# Redesigning a nanobody against a Bacillus nucleotidyltransferase domain

The target was a nucleotidyltransferase domain-containing protein from the Bacillus cereus group.

Target sequence: MNEKAQKELHTLVKQITNTNQEVVKVILFGSYAYGSPNEDSDFDLCVLVNDTVENVREIRKQIHLSVYEIMETPIDLMVYQVSKFKARASNVVTLEYKIDKEGVVLHGEQ

Starting nanobody, numbered sequentially along the chain: QVQLQESGGGLVQAGGSLRLSCKASGILLSLSITTWYRQAPGKERELVALIFSGGFANTVDSVKGRFTISRDNVQNTVYLEMNNLKPEDTAVYYCNADIVRTPLEYWGQGTQVTVSS

Here is the predicted structure of the unmutated complex.
């Protein structure tokens, strides 16, 4: 990963965690985590929030609004309550299974 | 009182190895994004490697395969393992800790690495 992408990813994680206290975990997946990214590649992020959060779409919107002016690399953002992510990830044919198995943790425990 | 203390620098011949340490007190590196920077004379400070609070570690392309960043949460210390050192690696190396969920950021005072040909 080049220096620019590392600095952007650092900024992204800080912005997400500083403005959204309900965030429990941030997982990077896709080409920047386990592929060969190119100049057209997105940062693919999976953000897990406390199960007490009712409106994950609002959290996703807030994150996009907070970062779109400061990021040059596009972001593909998925947001889940922890329990719902775990339920999806228990099925081996899902994207969530792959994220859980192969994604790299930027924030949060394990 | 927060301190980051770098150590492990020195003079080494080209092809040699050094292990830099950044030991923190007053903060937990497991709750930070920890970054090694370096600055050679007459050049701007440049990122070398980082490790996220979640454990994901990466190095810049110029040192890929030679340098490794790691963290020991029990010792509250981040390391930079530097192998196959080259004269162009000569610089002052700085540790930076950027505490997640806060605006707080701390710098160490730096440790000199000198690689002779």
């Amino acid at each position: 990963m080049n220096e620019k992408a590392q600095k952007e990813l650092h900024t992204l994680v800080k912005q997400i965690t500083n403005t959204n206290q309900e965030v429990v975990k941030v997982i990077l997946f896709g080409s920047y985590a386990y592929g060969s990214p190119n100049e057209d590649s997105d940062f693919d992020l999976c953000v897990l929030v406390n199960d007490t959060v009712e409106n994950v779409r609002e959290i996703r919107k807030q994150i996009h609004l907070s970062v779109y002016e400061i990021m040059e690399t596009p972001i593909d953002l998925m947001v889940y309550q922890v329990s719902k992510f775990k339920a999806r990830a228990s099925n081996v044919v899902t994207l969530e299974y792959k994220i859980d198995k192969e994604g790299v943790v930027l924030h949060g425990e394990q | 009182q927060v301190q980051l203390q770098e150590s492990g620098g020195g003079l080494v011949q080209a092809g040699g190895s050094l292990r830099l340490s950044c030991k923190a007190s007053g903060i937990l590196l497991s709750l930070s994004i920890t970054t090694w920077y370096r600055q050679a004379p007459g050049k701007e400070r440049e990122l070398v490697a980082l490790i996220f609070s979640g454990g994901f570690a990466n190095t810049v392309d110029s040192v890929k395969g030679r340098f490794t960043i790691s963290r020991d949460n029990v010792q509250n210390t981040v390391y930079l393992e530097m192998n196959n050192l080259k004269p162009e690696d000569t610089a002052v190396y700085y540790c930076n800790a950027d505490i997640v969920r806060t605006p707080l950021e701390y710098w160490g005072q730096g440790t000199q690495v000198t690689v002779s040909s």

All structures and binding outcomes here were predicted by computer, and none was measured.

Round 1. G55T, in the binder's CDR2, was predicted to bind far worse than the starting design. Gly55 had only grazed the target's Val105, yet with threonine there the binder had no reliable placement. That faint contact did not explain the drop, but the loop may have needed glycine's small size or backbone freedom.

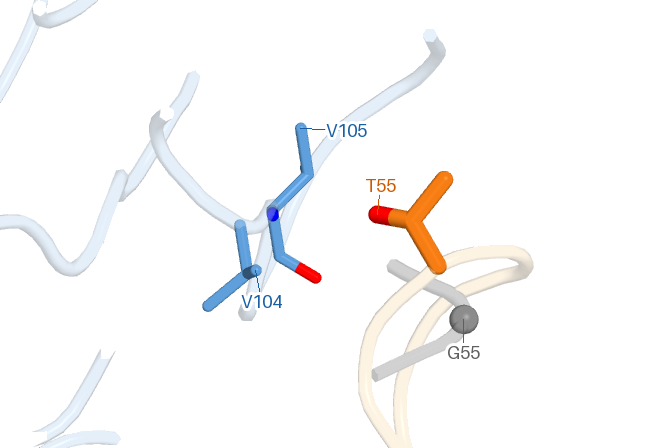
G55T overlaid on the earlier pose near target Val104 and Val105, with the old side chain gray, the new one orange and target residues blue. In every panel, a dashed line is a polar contact in that particular model; the text goes by what most predictions agree on, which may be fewer bonds.

Round 2. F52L, also in CDR2, came out far behind the starting design in the prediction. The binder's Phe52 had rested against Leu9, His10 and Val13 on a target helix and Leu106 on a strand. Leucine gave no dependable pose, suggesting that a smaller hydrophobic side chain could not span this patch as the ring had.

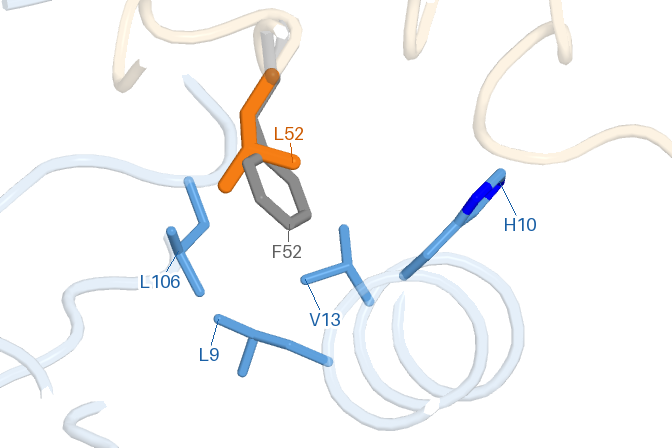
F52L overlaid on the earlier pose, with target Leu9, His10, Val13 and Leu106.

Round 3. F52Y was predicted to bind more weakly than the starting design. The binder adopted a different pose, in which Tyr52 hydrogen-bonded to the target's Arg88, Glu96 and Leu95 backbone and packed against the latter two residues. The original, largely nonpolar patch probably had trouble accommodating the added hydroxyl.

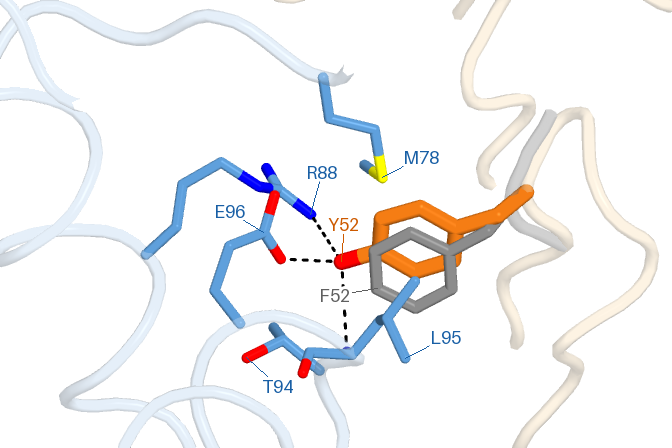
F52Y with the old binder overlaid on the variant's pose, near target Arg88, Leu95 and Glu96.

Round 4. With D98N in CDR3, the design was predicted to bind worse than the start. The binder's Asp98 had hydrogen-bonded to the target's His10 and formed a salt bridge with Lys14. Asparagine touched and hydrogen-bonded to both but carried no charge, so the missing salt bridge was the likely cost. Elsewhere, binder Leu50 gained contact with target His10, and binder Arg101 lost a hydrogen bond to target Gln21.

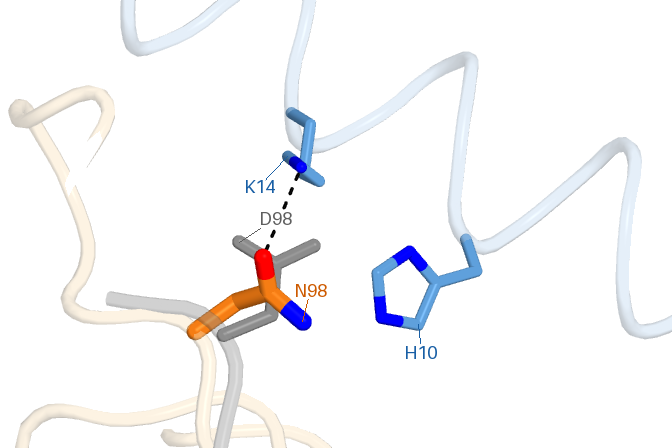
D98N beside target His10 and Lys14.

Round 5. D98V was predicted to destabilize the starting complex severely. No trustworthy pose emerged. Valine could offer neither the charge for target Lys14 nor the side-chain hydrogen bond to His10, which may be why it fared worse than asparagine.

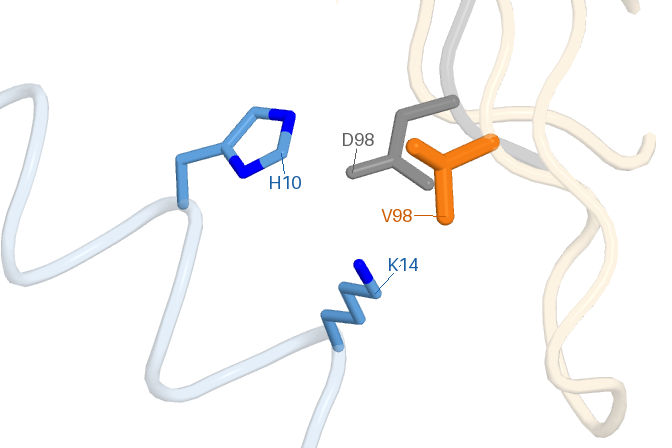
D98V beside target His10 and Lys14.

Round 6. N58T, in CDR2, came out ahead of the starting design in the prediction and became the running best. Both the old and new side chains lay against the target's Gln6, so the contacts left the gain unexplained. Threonine's branched side chain generally suits strands and may have steadied this part of the binder.

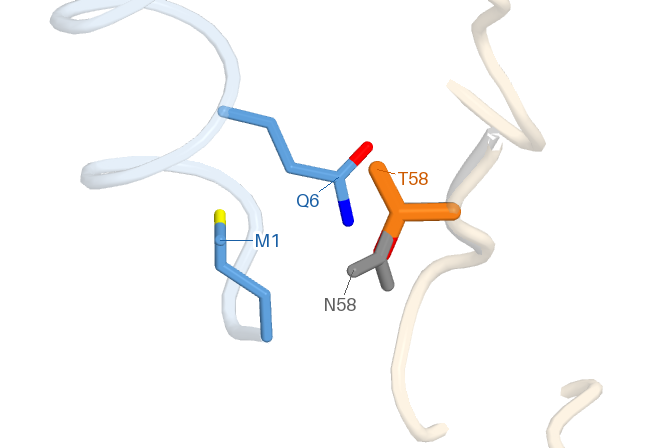
N58T with target Met1 and Gln6.

Round 7. F56W/D98W was predicted to bind far more weakly than the running best. In CDR2, Trp56 kept phenylalanine's packing against target Met1, Val104 and Leu106 and reached Leu9 and Leu28, but lost the backbone hydrogen bond to Val105. Trp98 still touched target His10 and Lys14, without aspartate's hydrogen bond or salt bridge, and binder Ile33 and Ile99 also lost their hold on Lys14. Extra bulk apparently could not replace those polar links, though neither swap could be blamed alone.

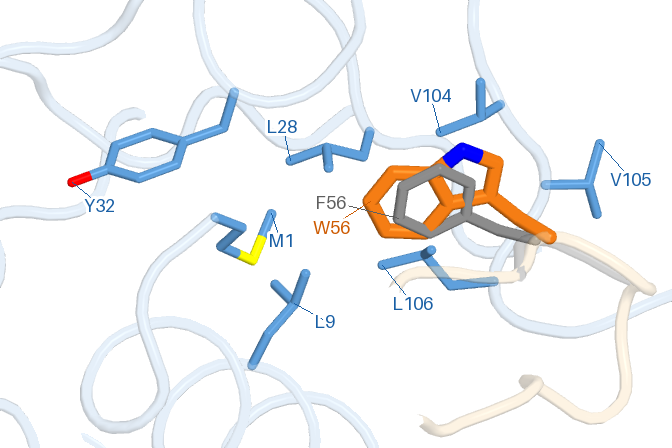
F56W among target Met1, Leu9, Leu28, Val104, Val105 and Leu106.

Round 8. T35H, in CDR1, fell far behind the running best in the prediction. Either residue merely brushed the target's His10, but after the swap, binder Leu47 lost its packing against target Glu3 and Lys7, and binder Leu50 lost target Gln6. The larger histidine may have nudged this face of the nanobody off the helix.

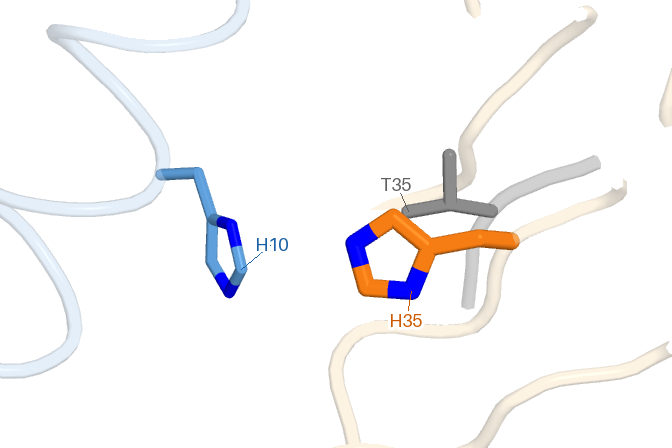
T35H near target His10.

Round 9. I33V/D98E was predicted to bind worse than the running best. In CDR1, Ile33 had covered the target's His10, Val13 and Lys14, whereas the shorter valine reached only His10. Glu98 kept the salt bridge to target Lys14 but let go of His10, and the backbones of binder Ile99 and Thr102 lost their hydrogen bonds to Lys14. Side-chain length seemed to matter here, although the two effects could not be separated.

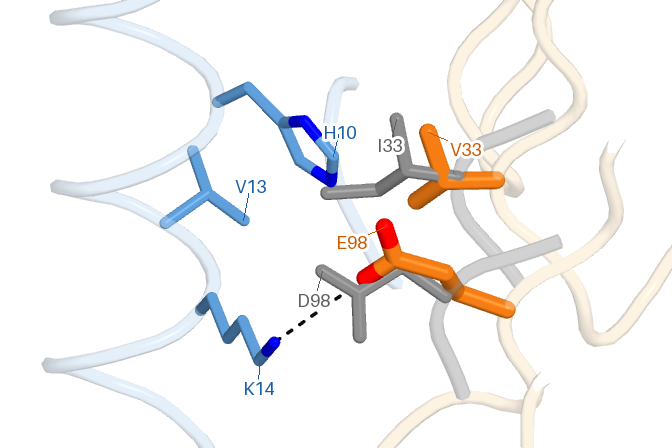
I33V/D98E with target His10, Val13 and Lys14.

Round 10. For F56D/L104Y, predicted binding was far weaker than for the running best, with no convincing pose. The binder's Leu104, in CDR3, had made no lasting target contact, while Phe56 had sat against target Met1, Val104 and Leu106. Placing a charge on that greasy surface was the likelier problem, but it was not tested alone.

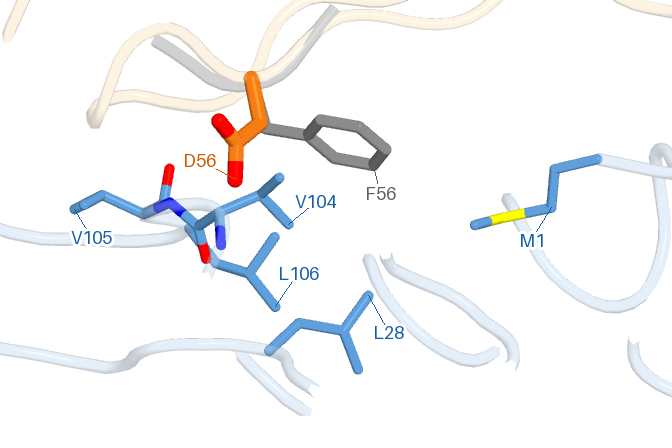
F56D overlaid on the earlier pose, with target Met1, Val104, Val105 and Leu106.

Round 11. I99V/V100E, in CDR3, was predicted to bind more tightly, and both swaps joined N58T in the running best. Val99 preserved the backbone hydrogen bond to target Lys14. Glu100 lay against target His107 as valine had, and added a hydrogen bond to it. Binder Arg101 also gained a bond to the backbone of target Asn20, while binder Leu50 shifted from target Gln6 to His10. A polar partner for His107 plausibly helped, but the credit belonged to the pair.

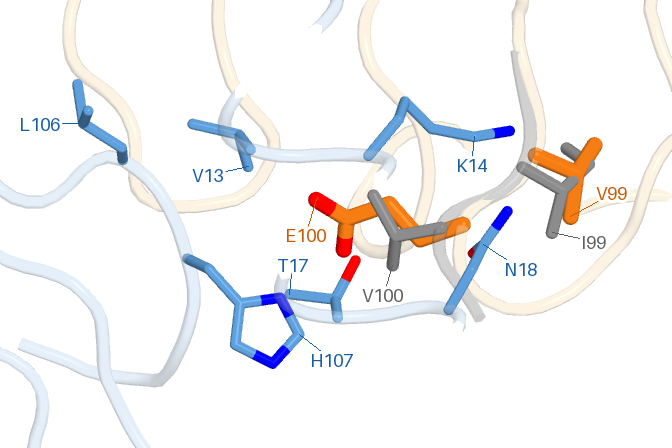
I99V/V100E with target Lys14, Thr17, Asn18 and His107.

Round 12. I33W/S53A came out far behind the running best in the prediction, and the binder could not be placed with confidence. Tryptophan may have been too large for Ile33's spot against the target helix. Alanine, meanwhile, removed the hydroxyl of binder Ser53, which had hydrogen-bonded to the backbone of target Leu106. Either could have caused the drop.

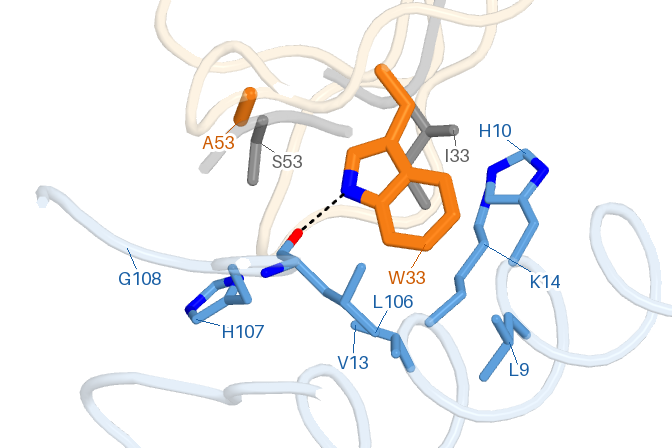
I33W/S53A with target His10, Val13, Lys14 and Leu106.

Round 13. S53L/F56M was predicted to destabilize the complex greatly relative to the running best. Its pose was uncertain. Leucine could not supply serine's side-chain bond to target Leu106, and flexible methionine replaced the flat ring beside target Val104 and Leu106. Together they probably loosened CDR2's hold on the strand.

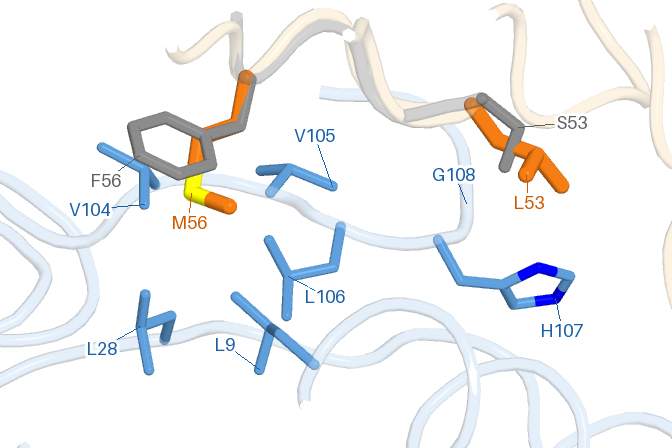
S53L/F56M overlaid on the earlier pose, with target Val104, Val105, Leu106 and His107.

Round 14. G54Q/T102V was predicted to bind far worse than the running best and yielded no reliable complex. Both original residues had hydrogen-bonded through their backbones, Gly54 to target Leu106 and Thr102 to target Lys14. New side chains may have distorted those backbone contacts, particularly at the glycine, though the swaps were not tried separately.

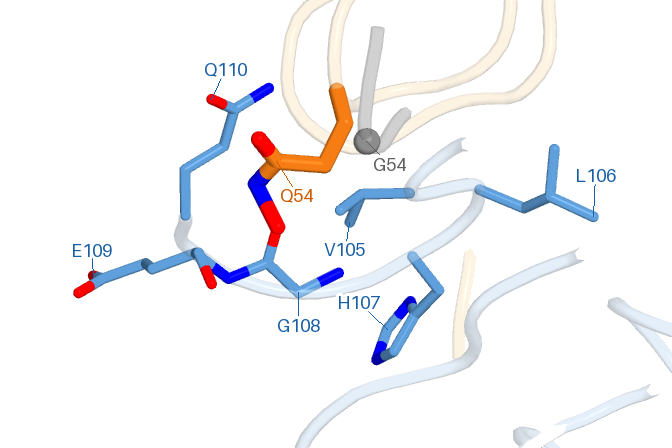
G54Q beside target Val105, Leu106, His107 and Gly108.

Round 15. P103N/L104A, in CDR3, was predicted to stabilize the complex, and both swaps were carried into the running best. Neither original residue had touched the target consistently. Asn103 only skimmed target Asn18, and Ala104 made no lasting contact, so direct interactions explained little. The pair may have let the loop settle more comfortably.

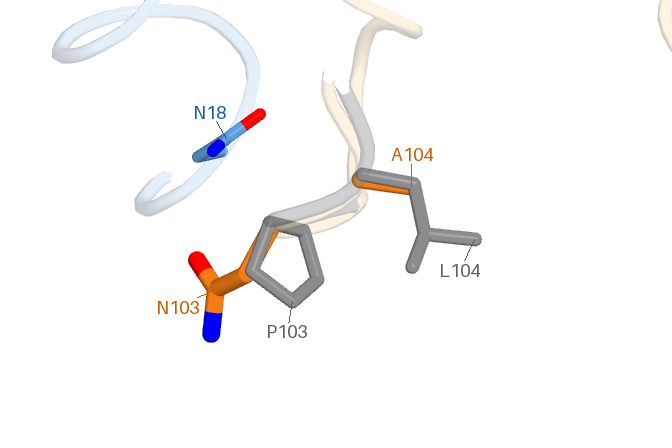
P103N/L104A near target Asn18.

Round 16. T58V/V99F landed far behind the running best in the prediction, without a credible pose. Valine kept roughly the shape of Thr58 but removed its hydroxyl near target Gln6. Phenylalanine added bulk where the binder's backbone had bonded to target Lys14. Lost polarity, crowding or both could have been responsible.

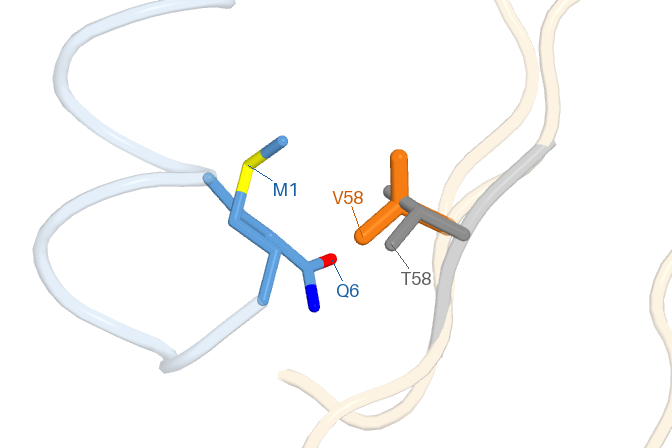
T58V overlaid on the earlier pose, with target Met1 and Gln6.

Round 17. T59L, in CDR2, came out about level with the running best in the prediction and was not kept. Threonine and leucine made the same backbone hydrogen bond to target Gln6, which probably explained why the side chain mattered little.

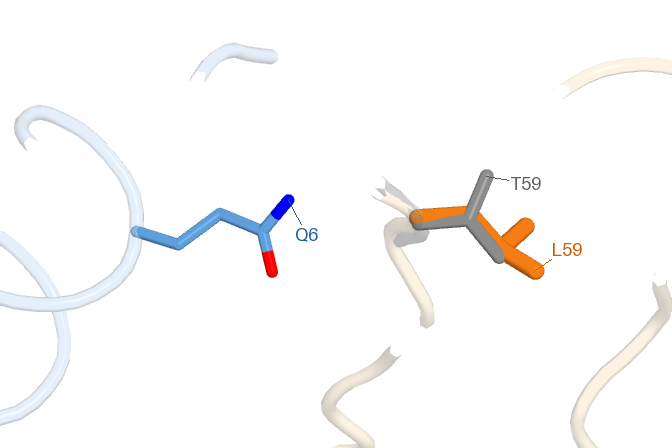
T59L beside target Gln6.

The best design overall came from round 15. It carried N58T/I99V/V100E/P103N/L104A, had a confidently modelled interface and was predicted to bind far better than the start.

Final sequence: QVQLQESGGGLVQAGGSLRLSCKASGILLSLSITTWYRQAPGKERELVALIFSGGFATTVDSVKGRFTISRDNVQNTVYLEMNNLKPEDTAVYYCNADVERTNAEYWGQGTQVTVSS

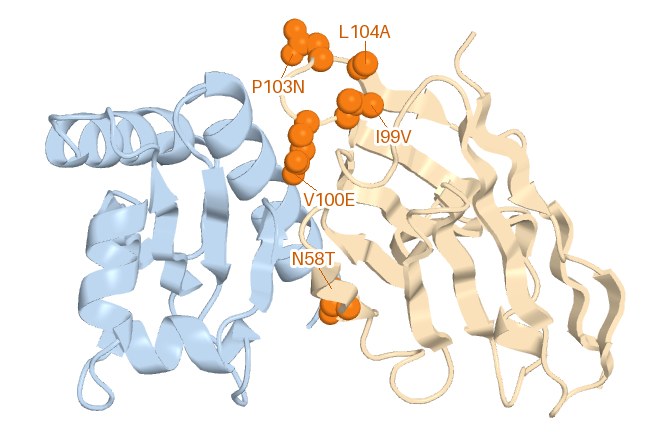
The final complex, with the target pale blue, the binder pale orange and side chains that differ from the start as orange spheres.

Against this target, the predictions favored a binder that held both the helix around His10 and the strand around Leu106. In the binder's CDR2, that meant phenylalanines at 52 and 56 for the hydrophobic patch, with small Ser53, Gly54 and Gly55 between them and hydrogen bonds to the target's backbone. Along the helix, they favored binder Ile33 and Leu47 for packing, threonine at 58, and a short, negatively charged Asp98 to engage both target His10 and Lys14. Binder residues 99 to 102 supplied further hydrogen bonds, including one from Glu100 to target His107.

The predicted gains came from modest swaps around this core and in the adjoining part of CDR3. The predictions argued against replacing Phe52 or Gly55, neutralizing Asp98 or enlarging Thr35. Less directly, since those swaps came in pairs, they also argued against resizing Ile33, placing a large ring at 99 or altering Ser53, Gly54 or Phe56.